The target is an XRE family transcriptional regulator from Enterobacterales, possibly just one domain of it. Its binding site combines a helical surface with neighbouring loops and a stretch near the C-terminus.

Target sequence: MERSKEYDFEVGSDNVFSDLNLPNSESLKLKADLAIQIITTIKKMGLNQAEAGKRMHLPQARVSALYNGKFFNMSEKKLMDCLNRLGYDIEIVVKPSHEFLGRRTLFIPAHS

Starting binder, a nanobody (VHH): EVQLVESGGGLVQAGGSLRLSCVASGITFDIDFMAWYRQPPGNERDWVATIAGSIKIYADSVKGRFTVSRDNAKNTLYLQMNSLEPEDTATYYCWDYLNGIWGQGTLVTVSS

In silico complex, binder last:
């Protein structure tokens, strides 16, 4: 019974030591940026969570989980699918890195 | 119109601390979804930290030294920077995910 909630244990909670012991947060940034873009898009469209769920083919409970920061259980592919359903094209650009190990980042231009 | 104004930058010796503030003003603002970036002299703007709801994530280069926080009553985002190194020298910007807006930046110079 306790295991279903421990998948959702926090990142950035009141427990500072838990935050310091989490996996590489930089590797989690892409999921966070995708999730935040989904949430901000829903807000700009004026959709409630039930309507957003229909658009994204997600149960309302999963949409509520996104708002509460519980997006680490969703794959990057699923998060990108959600953005596609909200009307975004996603373009992947591969370029050489100046670093020893390359990174994946989400680029969303500032609104002009 | 939303505006972000960073402050708290300055000259500090290595090992020192600074606290940056980013005050948000305007008709639309959601302090729950914000980030800090920095641009070292002559380099690209780099991600530092993101706050998303209850979640806080940090770039590996600052994890354990920097802490992001917010004061909703003041519409202010903070970055507490401890154990500063010369490599932390940069102009620091806050970013508002909802409106896609940058602040003007505040310069931090860390000398040996």
């Amino acid at each position: 019974m306790e295991r279903s909630k421990e998948y959702d244990f926090e990142v950035g909670s009141d427990n500072v030591f838990s935050d310091l012991n989490l996996p590489n947060s930089e590797s989690l940034k892409l999921k966070a940026d995708l999730a935040i873009q989904i949430i901000t898009t829903i807000k700009k469209m004026g959709l409630n969570q039930a309507e957003a769920g229909k658009r994204m083919h997600l149960p309302q409970a999963r949409v509520s989980a996104l708002y509460n920061g519980k997006f680490f259980n969703m794959s990057e592919k699923k998060l990108m699918d959600c953005l596609n359903r909200l009307g975004y094209d996603i373009e992947i650009v591969v370029k050489p890195s100046h670093e020893f190990l390359g990174r994946r980042t989400l680029f969303i231009p500032a609104h002009s | 119109e939303v505006q972000l104004v960073e402050s708290g930058g300055g000259l500090v010796q290595a090992g020192g601390s600074l606290r940056l503030s980013c005050v948000a003003s305007g008709i639309t603002f959601d302090i729950d979804f914000m980030a800090w970036y920095r641009q070292p002299p002559g380099n690209e703007r780099d991600w530092v930290a993101t706050i998303a709801g209850s979640i806080k994530i940090y770039a590996d280069s600052v994890k354990g030294r920097f802490t992001v926080s917010r004061d909703n009553a003041k519409n202010t985002l903070y970055l507490q920077m401890n154990s500063l190194e010369p490599e932390d020298t940069a102009t620091y910007y806050c970013w508002d995910y909802l409106n896609g807006i940058w602040g003007q930046g505040t310069l931090v110079t860390v000398s040996s």

Residues are numbered sequentially along each chain, not by an antibody scheme. All structures and outcomes here are computed, and none is a laboratory measurement. Each mutant is built on, and compared with, the current lead, the best design so far.

Q: In the binder's CDR1, F33 rests against target I36 and I39. What does F33I do?

A: The modelled interface deteriorates sharply, and no reliable binding pose emerges. Isoleucine is still hydrophobic, but probably cannot cover this patch as a flat ring does.

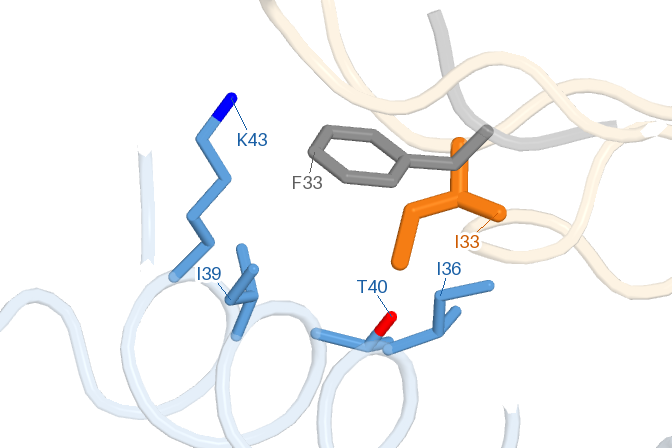
Binder F33I near target I36 and I39, with the old side chain gray, the new one orange and target residues blue. Throughout, dashed lines are the polar contacts of just the one model drawn; only those that persist from model to model count as bonds in the text.

Q: G100, in CDR3, makes a backbone-to-backbone hydrogen bond with target H111. How does G100T fare?

A: The modelled interface improves greatly, and this mutant becomes the current lead. Threonine keeps that bond, adds another to the H111 backbone and packs against target I108 and A110, although binder W47 loses target E26. A small side chain offering both a hydroxyl and a methyl seems to suit the target's tail.

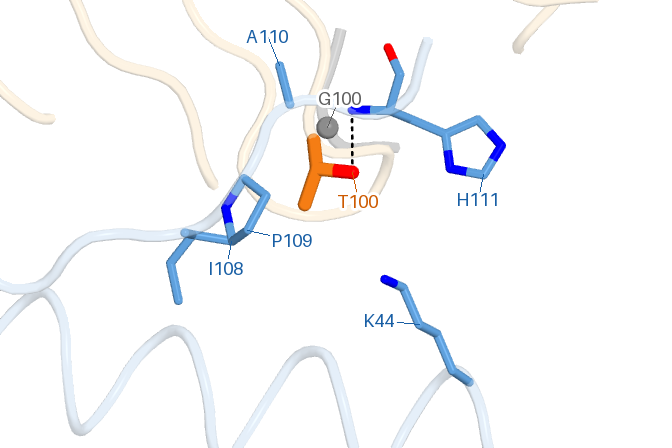
Binder G100T beside target I108, A110 and H111.

Q: T100 now touches target I108, A110 and H111. What follows from T100E?

A: It is expected to hurt. Glutamate forms a salt bridge with target K44, but the tail contacts vanish and the pose shifts, separating binder W47 from target S25 and binder W95 from target A110. One charge pair apparently cannot replace a close fit to the tail.

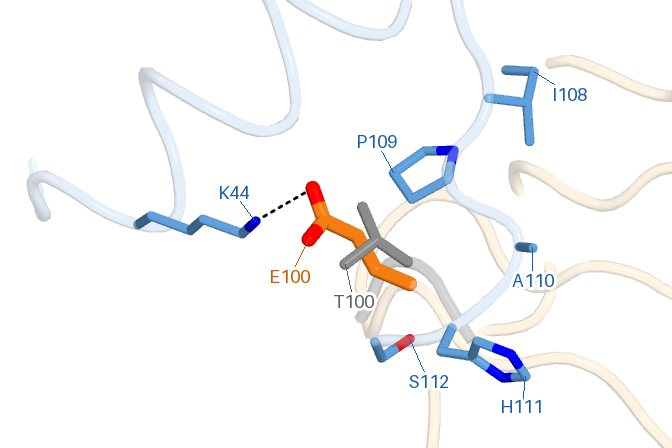
Binder T100E with target K44, I108, A110 and H111.

Q: In CDR3, Y97 hydrogen-bonds to target D33 and lies against target I36, while N99 grazes target H111. What about Y97M with N99H?

A: The pair is expected to hurt badly, leaving no dependable pose. Methionine lacks tyrosine's ring and hydroxyl, a plausible cause, but the two effects cannot be separated.

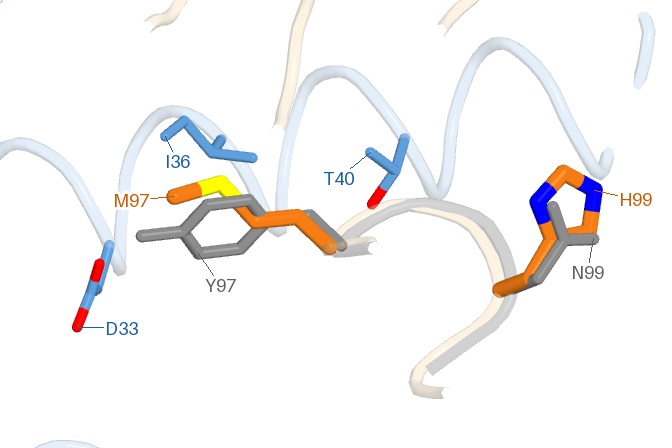
Binder Y97M and N99H laid onto the earlier design's pose, with target D33, I36 and T40.

Q: A59, in CDR2, only brushes target S25. What is the effect of A59T?

A: The modelled interface is essentially unchanged, and the current lead stays. Threonine brushes S25 just as lightly, suggesting a peripheral position.

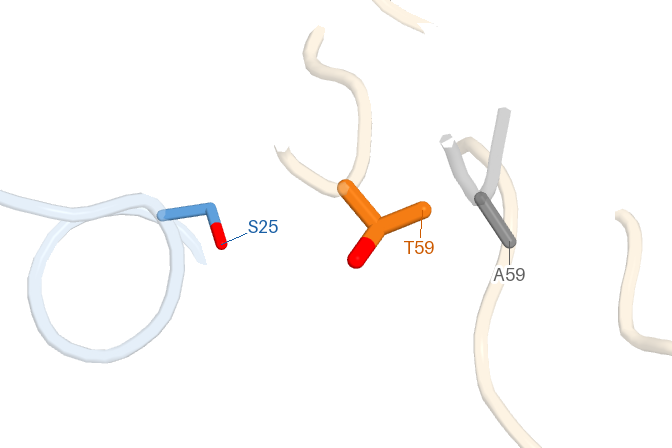
Binder A59T next to target S25.

Q: Binder F33 contacts target I36 and I39, and I55 in CDR2 contacts target G69 and F72. How do F33Y and I55A fare together?

A: The modelled interface improves, and both are carried forward. Y33 retains its packing and hydrogen-bonds to the backbone of target Y67, while A55 keeps both partners. Binder A52 gains target F71, binder I57 gains target F72, and binder S54 forms a backbone bond with target N68. The hydroxyl may anchor CDR1 while the smaller alanine lets CDR2 settle closer, but neither substitution can be credited alone.

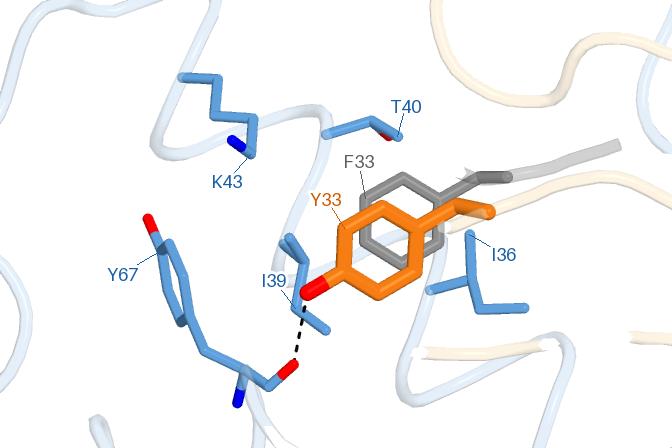
Binder F33Y with target I36, I39 and Y67.

Q: G53, in CDR2, lightly touches target Y67, N68 and G69. What happens with G53S?

A: The modelled interface deteriorates severely. Serine bonds to the backbone of target Y67 and meets target N68, yet binder S54 loses its backbone bond to N68. Even a small side chain may disturb the fit between these loops.

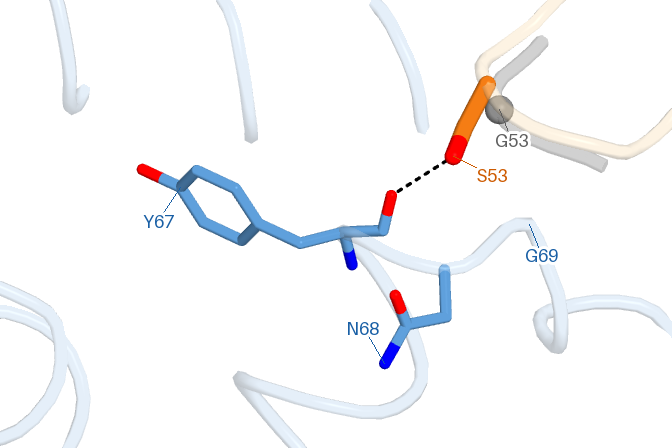
Binder G53S beside target Y67, N68 and G69.

Q: In CDR3, W95 lies against target A110, while L98 contacts target T40 and K43 and has a backbone hydrogen bond with target K44. What do W95F and L98H do together?

A: They are expected to hurt greatly, and no trustworthy pose is found. A smaller ring at 95 or a more polar group at 98 could spoil the packing, and either or both may be responsible.

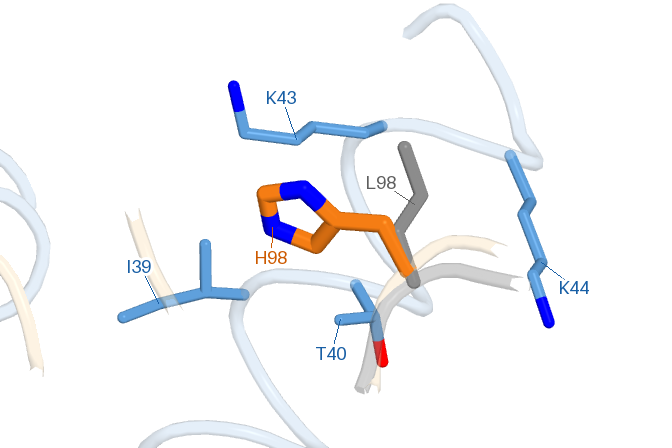
Binder L98H laid onto the earlier design's pose, near target T40, K43 and K44.

Q: K56, in CDR2, has no persistent contact with the target. How does K56P turn out?

A: The modelled interface deteriorates. Proline makes no lasting contact either, but binder A55 loses target G69 and F72, and binder L98 loses target K43. Its rigid backbone probably reshapes CDR2.

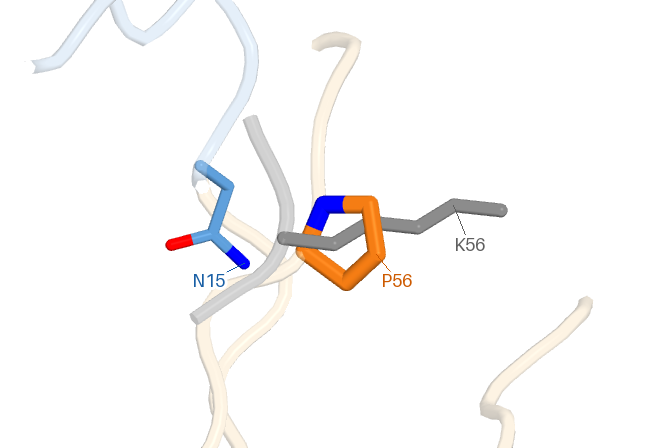
Binder K56P shown with target N15.

Q: I57, in CDR2, nestles against target L28, K29 and F72. What comes of I57M?

A: A large loss in predicted binding follows. Methionine keeps L28 but trades K29 and F72 for target A32 and F71, and binder D46 gains a salt bridge with target R103. The contacts alone do not explain the drop, though a flexible chain may fit less snugly than branched isoleucine.

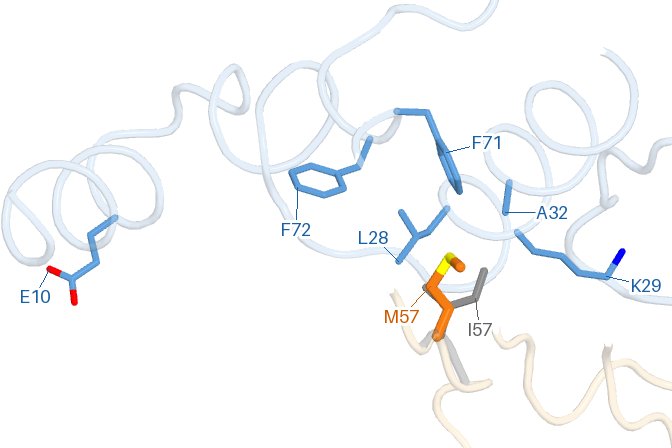
Binder I57M among target L28, K29, A32, F71 and F72.

Q: Binder Y97 bonds to target D33 and touches target I36. What is expected of Y97F?

A: It is expected to hurt severely, with no convincing pose. Only the hydroxyl is removed, which points to its bond with D33 as a key anchor.

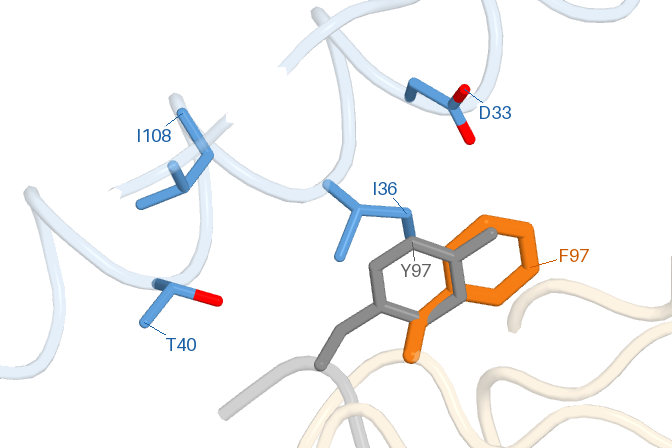
Binder Y97F near target D33 and I36.

Q: Binder G53 skims target Y67, N68 and G69. What does G53D bring?

A: The modelled interface deteriorates drastically, and the binder has no reliable placement. Taken with serine, this suggests that the position needs glycine's small size or backbone freedom.

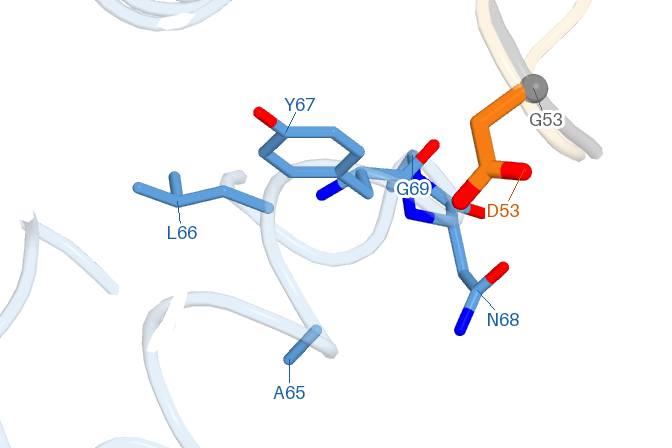
Binder G53D laid onto the earlier design's pose, beside target Y67, N68 and G69.

Q: Binder I57 meets target L28, K29 and F72, while binder T100 touches target A110 and bonds twice to the backbone of target H111. What about I57V with T100A?

A: Together they are expected to hurt a great deal. V57 retains only L28, A100 keeps only the backbone-to-backbone bond, and binder L98 loses its bond to target K44. Both shorter side chains give up contacts, so the cost may be shared.

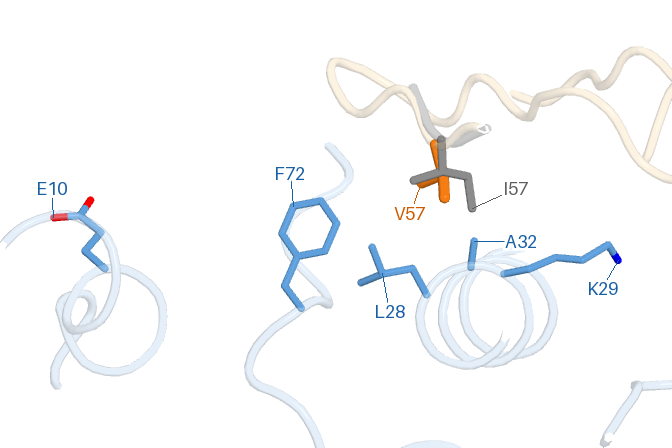
Binder I57V with target L28, K29 and F72.

Q: Y58, in CDR2, grazes target S25, and binder Y97 engages target D33 and I36. How do Y58R and Y97L fare?

A: The modelled interface deteriorates heavily, with no credible pose. Like phenylalanine and methionine, leucine cannot hydrogen-bond to D33 through its side chain. That could suffice, so the effect of Y58R remains unknown.

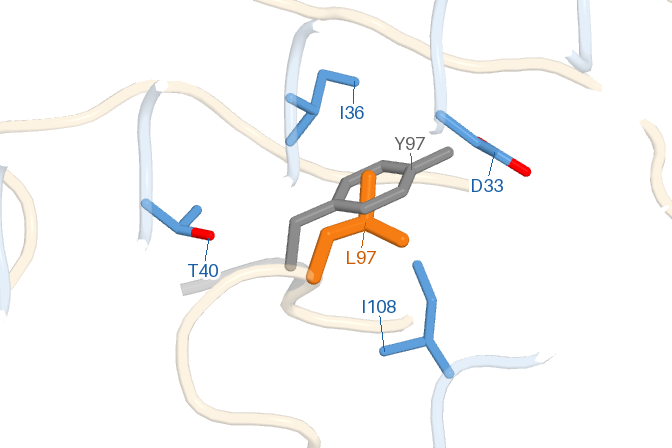
Binder Y97L laid onto the earlier design's pose, near target D33 and I36.

Q: I101, in CDR3, leans on target H111. What results from I101S?

A: This substitution is expected to hurt. Serine holds no stable contact, and binder I57 loses target L28. Hydrophobic bulk here probably helps seat the target's tail.

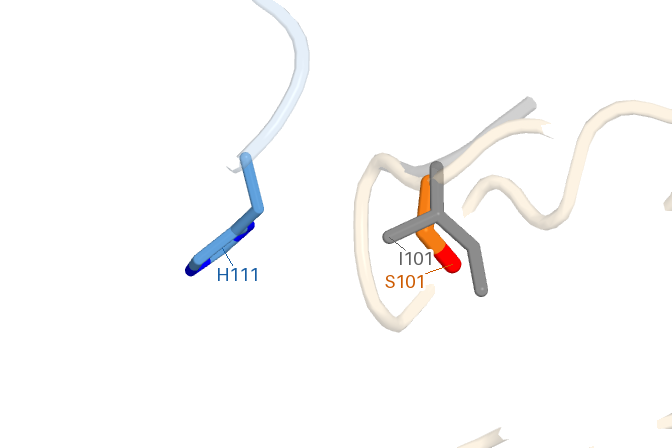
Binder I101S beside target H111.

Q: Binder Y33 covers target I36 and I39 and bonds to the backbone of target Y67. What does Y33I do?

A: Predicted binding falls steeply, and no dependable pose remains. Isoleucine has now replaced both phenylalanine and tyrosine with the same result, strengthening the case for an aromatic ring.

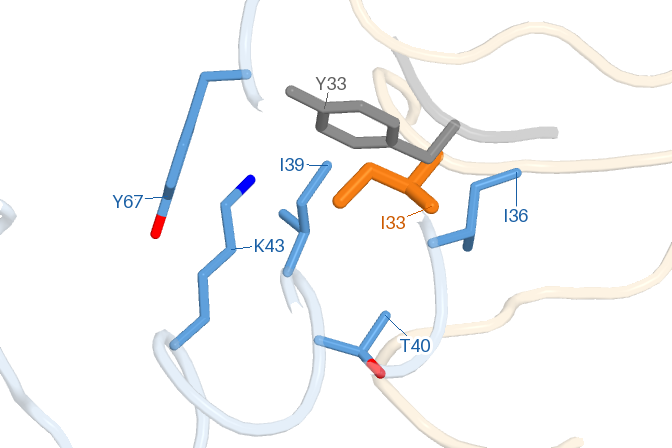
Binder Y33I with target I36, I39 and Y67.

Q: T50, in CDR2, makes only glancing contact with target I36. What is the effect of T50V?

A: The modelled interface improves, and the substitution is kept. Valine packs against target K29, which binder I57 releases. Binder W47 packs against and hydrogen-bonds to target E26, and binder D46 forms a salt bridge with target R103. A methyl in place of the hydroxyl probably suits the hydrocarbon stem of K29.

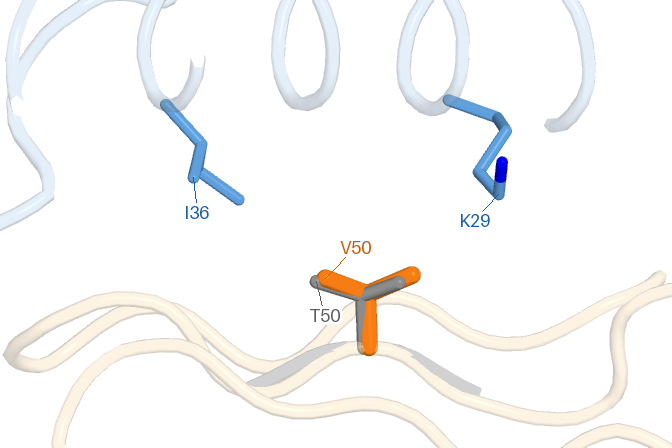
Binder T50V with target K29 and I36.

The best design overall carries F33Y, T50V, I55A and G100T. Its modelled interface is confidently placed and much improved over the start.

Its sequence: EVQLVESGGGLVQAGGSLRLSCVASGITFDIDYMAWYRQPPGNERDWVAVIAGSAKIYADSVKGRFTVSRDNAKNTLYLQMNSLEPEDTATYYCWDYLNTIWGQGTLVTVSS

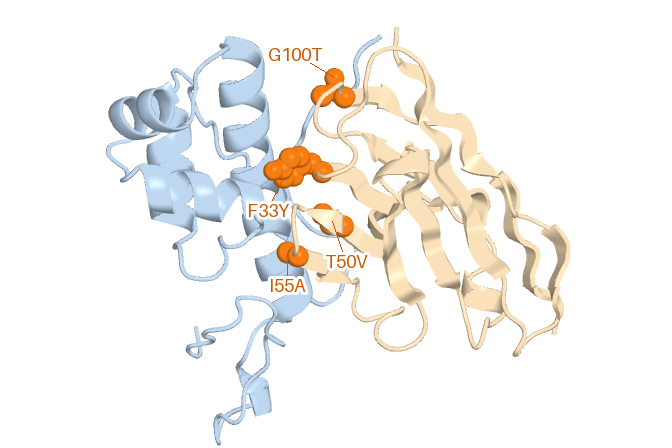
The final complex, with the target pale blue, the binder pale orange and side chains that differ from the start as orange spheres.

On the target's helices, the predictions favor an aromatic ring at binder position 33 over target I36 and I39, and tyrosine at 97 to reach target D33. They also favor valine at 50 against target K29 and isoleucine at 57 against target L28 and F72. Beside the target's Y67 to G69 stretch, glycine is preferred at binder 53, with alanine accepted at 55. Along the tail, threonine at binder 100 bonds to target H111, apparently supported by a hydrophobic residue at 101.

Binder W95 and L98, changed only as a pair, are best retained. Salt bridges from binder D30 and D46 to target K43 and R103 also appear, though neither binder residue is varied. The predictions disfavor removing the ring at binder 33 or the hydroxyl at 97, adding a side chain at 53, putting proline at 56, and trading the tail contacts for a salt bridge.